The starting design is a 92-residue helical minibinder against a polyketide cyclase/dehydrase from Mycobacteriales.

Target: MIEMQQTVSTEASAVAVFDYLSDFTNAEQWDPNAVAVKTLSGDGRVGTRYRVESKFAGRTTTLDYELTDVEPHSLIRLRGEKKSITAVDTITVVEVGDRTEVTYAVAFDFHGALGLLEPLLRLAVRRLFTDGAEGLSRELSRLTH

Starting design: GDEERREGVRRVVDRAEASVYRRSSSPAVRAFARAAADHFRRIVGTPEFDPQDDDLVGEVAEAAPRILDIFAGMTPEQARRDLARIERARRQ

Structure prediction before any mutation:
Amino acid sequence: MIEMQQTVSTEASAVAVFDYLSDFTNAEQWDPNAVAVKTLSGDGRVGTRYRVESKFAGRTTTLDYELTDVEPHSLIRLRGEKKSITAVDTITVVEVGDRTEVTYAVAFDFHGALGLLEPLLRLAVRRLFTDGAEGLSRELSRLTH
Amino acid sequence: GDEERREGVRRVVDRAEASVYRRSSSPAVRAFARAAADHFRRIVGTPEFDPQDDDLVGEVAEAAPRILDIFAGMTPEQARRDLARIERARRQ
């Protein structure tokens, strides 16, 4: 199991931040490793499904996520599965003083043969996750209050 | 045979490591790429790596260039920090 999280801060309101992040297709804008994020079905409520296409070594890979939990203005959780990978993304939005803090947490469980590579996968995922967190910080700073 | 299949994966790892060397002249990044490639080589030599399992062999051979490509973009500082992490993982 590989688990990581990062917290970023913005002047944008929790409502604006949550509305932006709860439309997971917006990950195209903040995650530099995302080529495309498309809605497969649903309207942003629990059960909504997304297809995430990510670039990796000049090739795209896909993972379909399902929105599993929504707490308005506070929490979004998505779960994606492939044969060898389970991924859970949790986004938490909290007001702290006059700022909004966003925590993006990921958990990857690599099954079968990929499990032999967990130490290398941990470092590779950390690199990609750091890029995503920097992109998130940038895009949240552009939101209006 | 078994050793031929293991050697096939080692050649893929060798090519992936060489690709990092072509893209970075940093001694730190090159040392990190070597340590990462050595981890793949160690796995290929363990009993848990079954060379008759086509899915396993294919997944490891596909992962090597993908993972090493991510590492080619490291700064020297990132490579130095992460080398200790790989070295700890190798001891396990």

The binder's second, third and fourth helices lie against a leucine-rich helical stretch of the target. Binder F32, A36, F40, I43, I67, I70 and F71 cover target L116, L117, L120, L121, L123 and A124. Around this nonpolar patch, binder R66 reaches target F56 and T61, D55 pairs with target K83, and R85 sits near the like charge of target R126. All structures and binding changes here are computational predictions, not laboratory measurements.

## Design 1

With F32L and A36M, the modelled interface deteriorates sharply. In the parent sequence, F32 rests on target L123 and A36 on target L120. The variant cannot be placed reliably; lost aromatic surface or crowding at position 36 could be responsible.

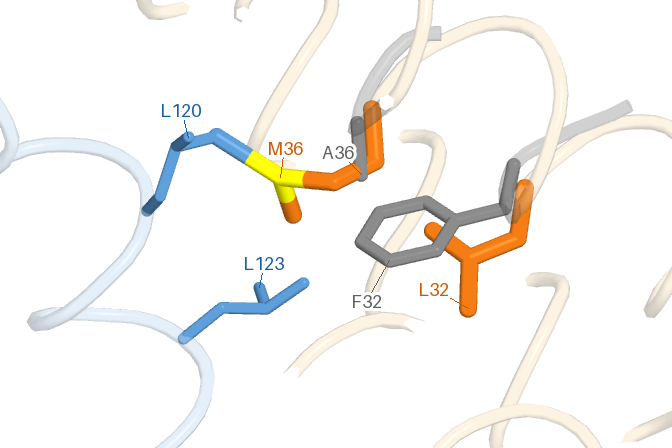
F32L and A36M beside target L120 and L123, with old side chains gray, new ones orange and target residues blue. Dashes in these pictures mark polar contacts in a single prediction; the description keeps to bonds found in a majority of the models.

## Design 2

F40K with R85F is predicted to destabilize the complex greatly, leaving no dependable pose. R85F removes a charge near target R126, but F40K puts one where a ring covered target L117 and L120. Burying lysine is the likelier cost, though the two are not separated.

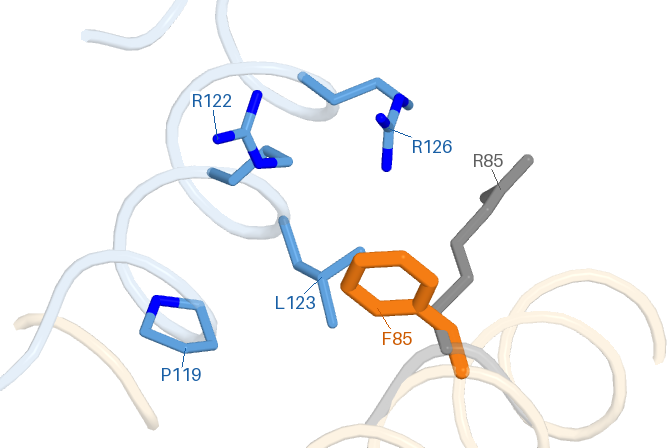
R85F laid onto the parent pose, near target P119, R122, L123 and R126.

## Design 3

Computed binding goes far down with D55W and D82M. The substitutions remove the acid that pairs with target K83 and replace another lying against target L123. Losing negative charge near a basic surface may hurt, but the pose is too uncertain to tell.

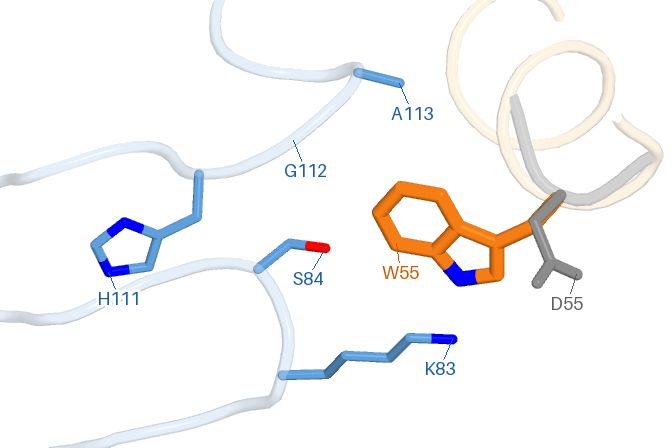
D55W laid onto the parent pose, near target K83, S84 and A113.

## Design 4

For A36Y alone, the predicted effect is strongly negative. Alanine's methyl group sits directly against target L120, and with tyrosine the binder finds no convincing placement. There is probably no room for a large ring.

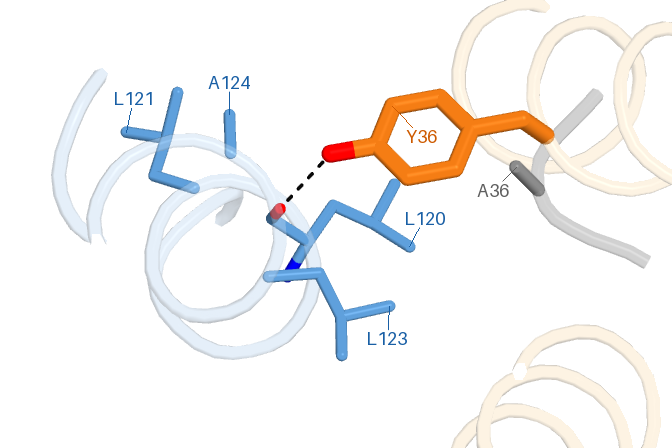
A36Y with target L120, L121, L123 and A124.

## Design 5

I70V leaves computed binding about level. Valine keeps target F56, A124 and R127 but loses L128, while binder R66 picks up target A57. The extra methyl group seems dispensable, and the parent sequence stays.

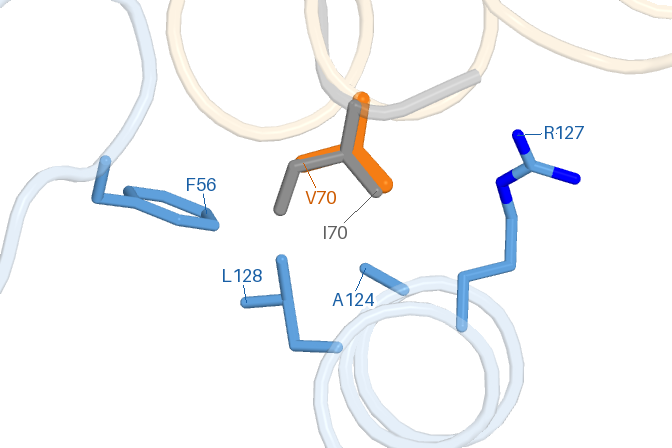
I70V with target F56, A124, R127 and L128.

## Design 6

Combining I67V and I70V has a neutral predicted effect, and neither is kept. V67 gives up target L121 but holds A124, and V70 here retains all of isoleucine's partners. Both sites appear to tolerate a slightly smaller nonpolar side chain.

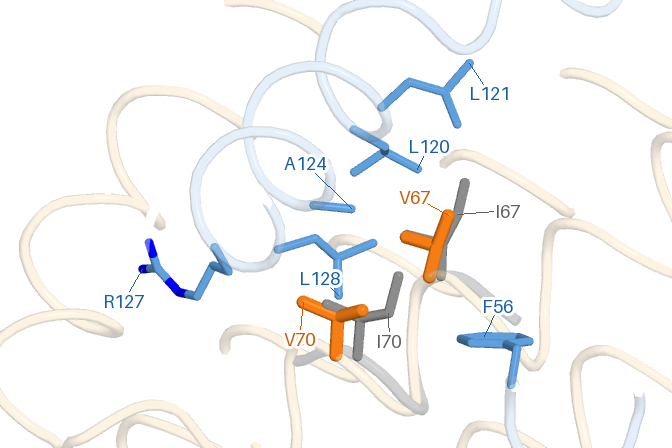
I67V and I70V with target F56, L121, A124, R127 and L128.

## Design 7

R66E with D82A is predicted to destabilize the complex. The parent's R66 lies along target F56 and T61, and its D82 touches target L123. Shorter side chains may lose that packing, though no trustworthy pose is available to check.

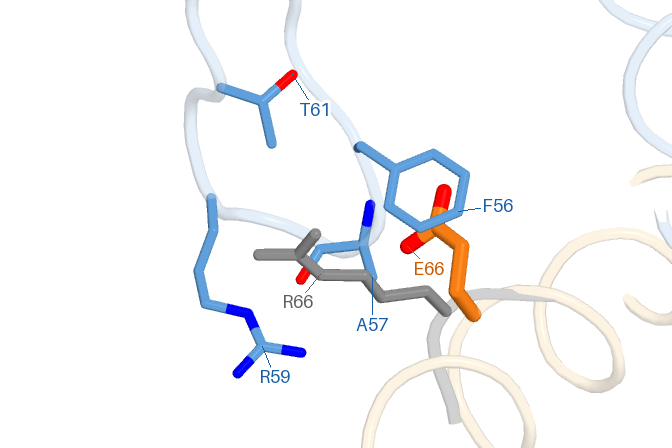
R66E laid onto the parent pose, near target F56, A57, R59 and T61.

## Design 8

With R66Y, the modelled interface improves, and this design becomes the parent sequence. Tyrosine keeps target T61 and lets go of F56. The gain may come through its neighbours: binder E62 now hydrogen-bonds to target T61 and pairs with target K82, while binder E59 bonds to the backbone of target S84.

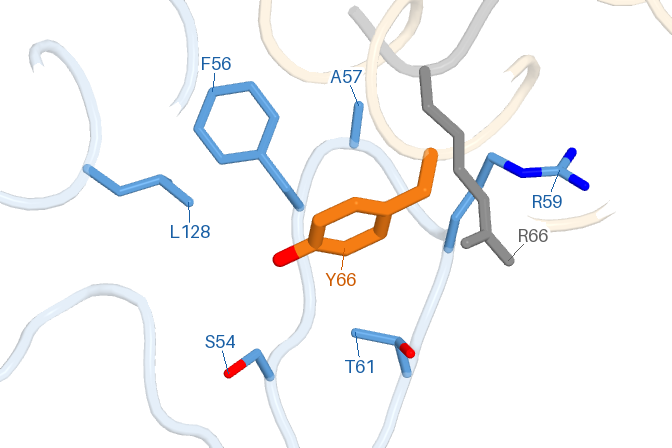
R66Y with target F56, A57, R59 and T61.

## Design 9

D55E and F71I send computed binding far up, and both enter the parent sequence. The salt bridge from position 55 moves from target K83 to K82. I71 touches only target L123, where phenylalanine also reached L120 and A124.

The whole binder shifts: its G58 and E59 engage target R59 and its L56 meets target L114, while the polar contacts gained in design 8 disappear. A longer acid and a smaller nonpolar side chain may let the helices seat better, but neither can be credited alone.

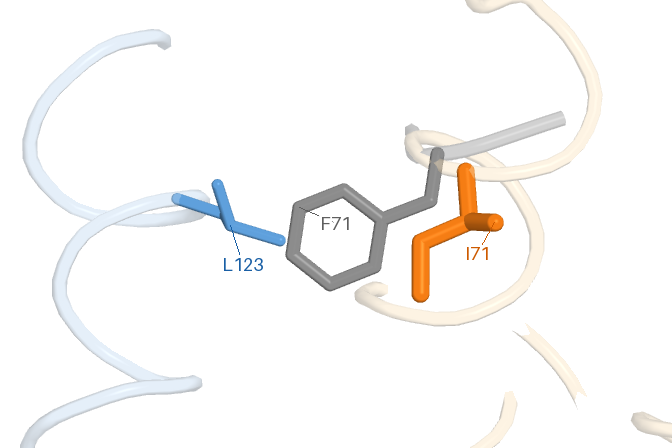
F71I beside target L123, with the old binder laid onto the new pose.

## Design 10

The predicted effect of I70W with R85E is strongly negative. Tryptophan adds target A124 to L123 and R127, and E85 turns repulsion from target R126 into a salt bridge. However, binder G58 and E59 lose target R59, and Y66 loses target R127. The bulky ring may lever the third helix away, outweighing the local gains.

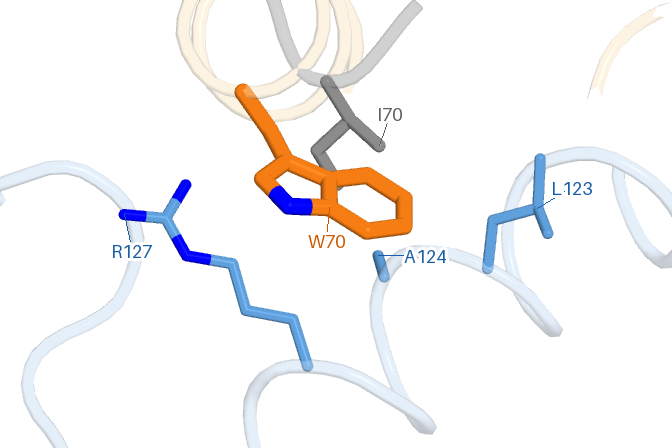
I70W with target L123, A124 and R127.

## Design 11

F40Y and R85Y leave the modelled interface about as good as before, so the parent sequence stands. Y40 covers target L117 and L120 as phenylalanine does. Y85 sheds a positive charge and leans on target R122, while binder L56 loses target L114; these changes may cancel.

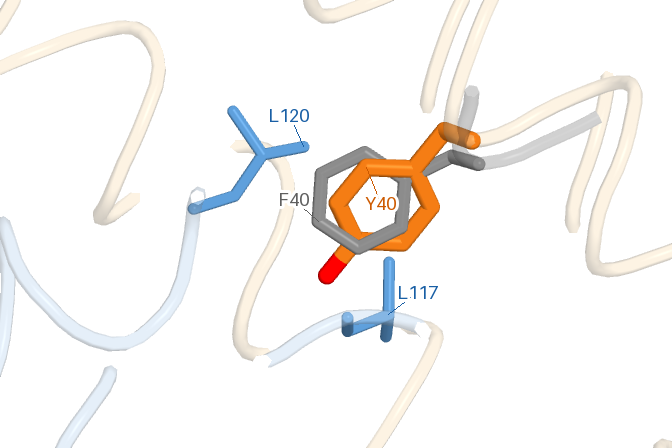
F40Y with target L117 and L120.

## Design 12

A36I with Y66Q is predicted to destabilize the complex severely, and no reliable pose emerges. Isoleucine adds bulk against target L120, echoing the earlier enlargements of A36. Glutamine also removes a ring that now spans target A57, G58, A124 and R127, so either could be at fault.

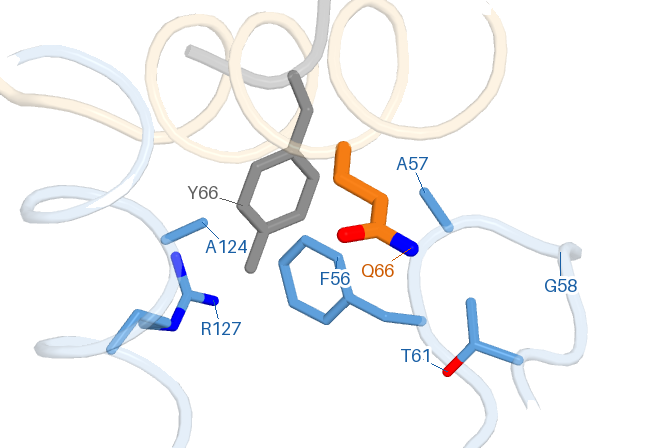
Y66Q with target A57, G58, A124 and R127.

## Design 13

Computed binding goes up with E59M and E62S, and both are carried forward. Methionine forgoes a hydrogen bond to target S84 but keeps target R59 and L114, and plausibly suits the leucine better than a charge does. Serine stays against target G58 and R59 and adds a hydrogen bond to the backbone of target A57. Their separate contributions are unknown.

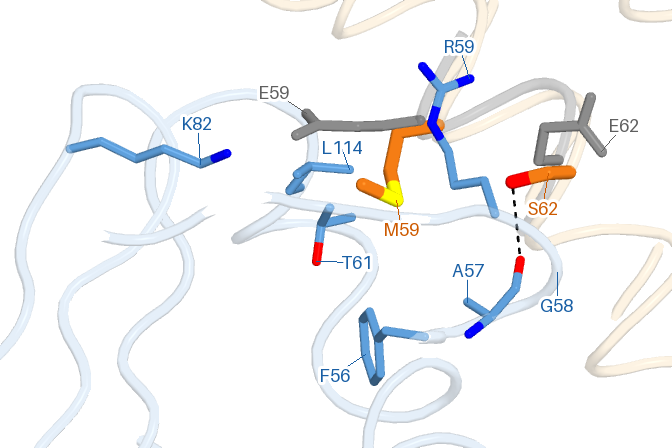
E59M and E62S with target A57, G58, R59 and L114.

## Design 14

With S62L and I67L, the modelled interface deteriorates. L62 has no hydroxyl to bond with target A57, and L67 trades target L121 for L123 and A124. Binder G58 loses target R59, and Y66 and D69 lose target R127, suggesting a less well seated third helix.

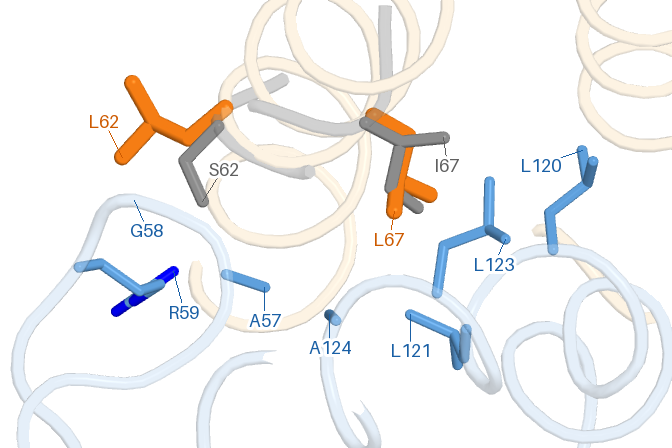
S62L and I67L with target A57, R59, L120, L121, L123 and A124.

## Design 15

G58E with D82A makes little difference to computed binding and is not kept. E58 replaces a backbone hydrogen bond to target R59 with a salt bridge, while A82 gives up the bridge to target R126. Gain and loss may offset each other.

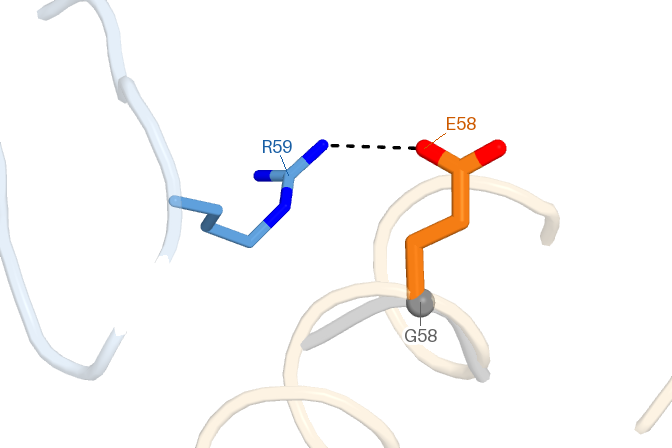
G58E beside target R59.

## Design 16

The predicted effect of F40M is neutral, and the parent sequence keeps F40. Methionine holds target L120 but not L117, so a long nonpolar chain seems able to stand in for the ring.

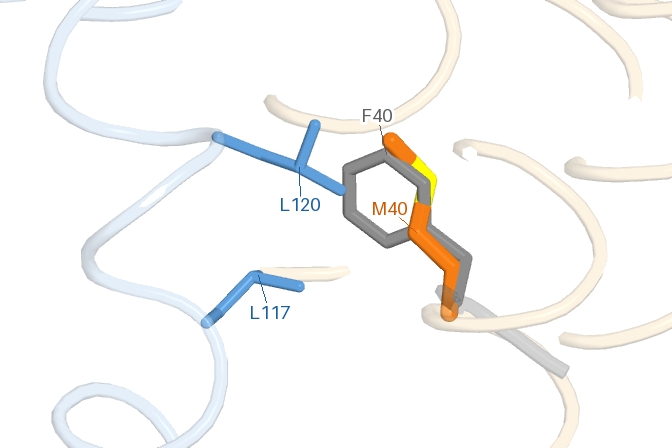
F40M with target L117 and L120.

## Design 17

F40V and I67Y bring computed binding down steeply. Valine scarcely reaches target L117 and L120. Y67 adds target A124 to L120 and L121, but binder Y66 and D69 lose target R127. A gap at position 40, a wedge at 67, or both could explain the drop.

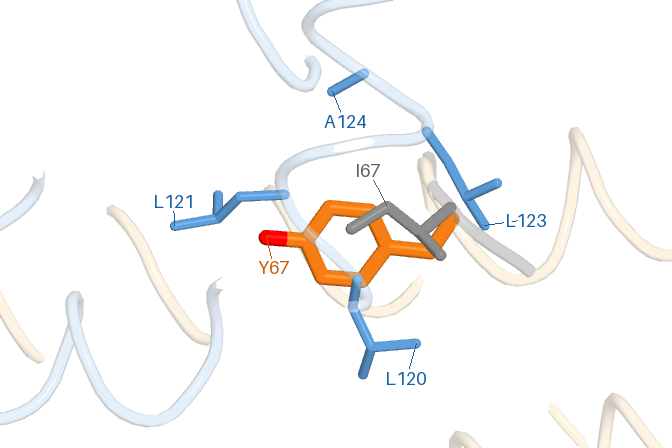
I67Y with target L120, L121, L123 and A124.

## What the predictions favor

Design 13 ranks best overall, with computed binding far above the start. It carries D55E, E59M, E62S, R66Y and F71I.

Final design: GDEERREGVRRVVDRAEASVYRRSSSPAVRAFARAAADHFRRIVGTPEFDPQDDELVGMVASAAPYILDIIAGMTPEQARRDLARIERARRQ

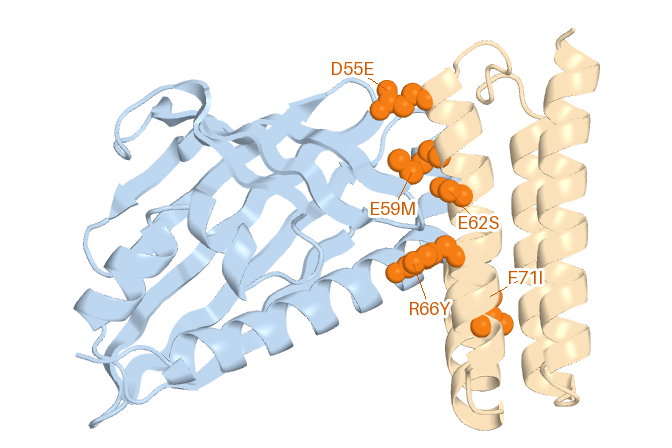
The final complex, with the target pale blue, the binder pale orange and side chains that differ from the start as orange spheres.

The predictions favor a closely fitted nonpolar face over the target's leucines. Binder position 36 does best as alanine, and 40 as a sizeable, largely nonpolar residue such as phenylalanine, tyrosine or methionine. Isoleucines at 67, 70 and 71 complete the face, with valine tolerated at 67 and 70 in the starting pose.

Along the binder's third helix, the favored combination is tyrosine at 66 spanning target A57 to R127, a small hydrogen-bonding serine at 62, and methionine at 59 against target R59 and L114. At the rim, binder acids D53, E55, D69 and D82 pair with target K83, K82, R127 and R126, respectively.

The clearest thing to avoid is bulk at binder position 36. Paired substitutions also caution against a charged or short residue at 40, leucine at 62, glutamate or glutamine at 66, and large rings at 67 or 70. No design that removes the like charge at 85 improves predicted binding, so an attractive local contact is best judged by how the whole binder sits.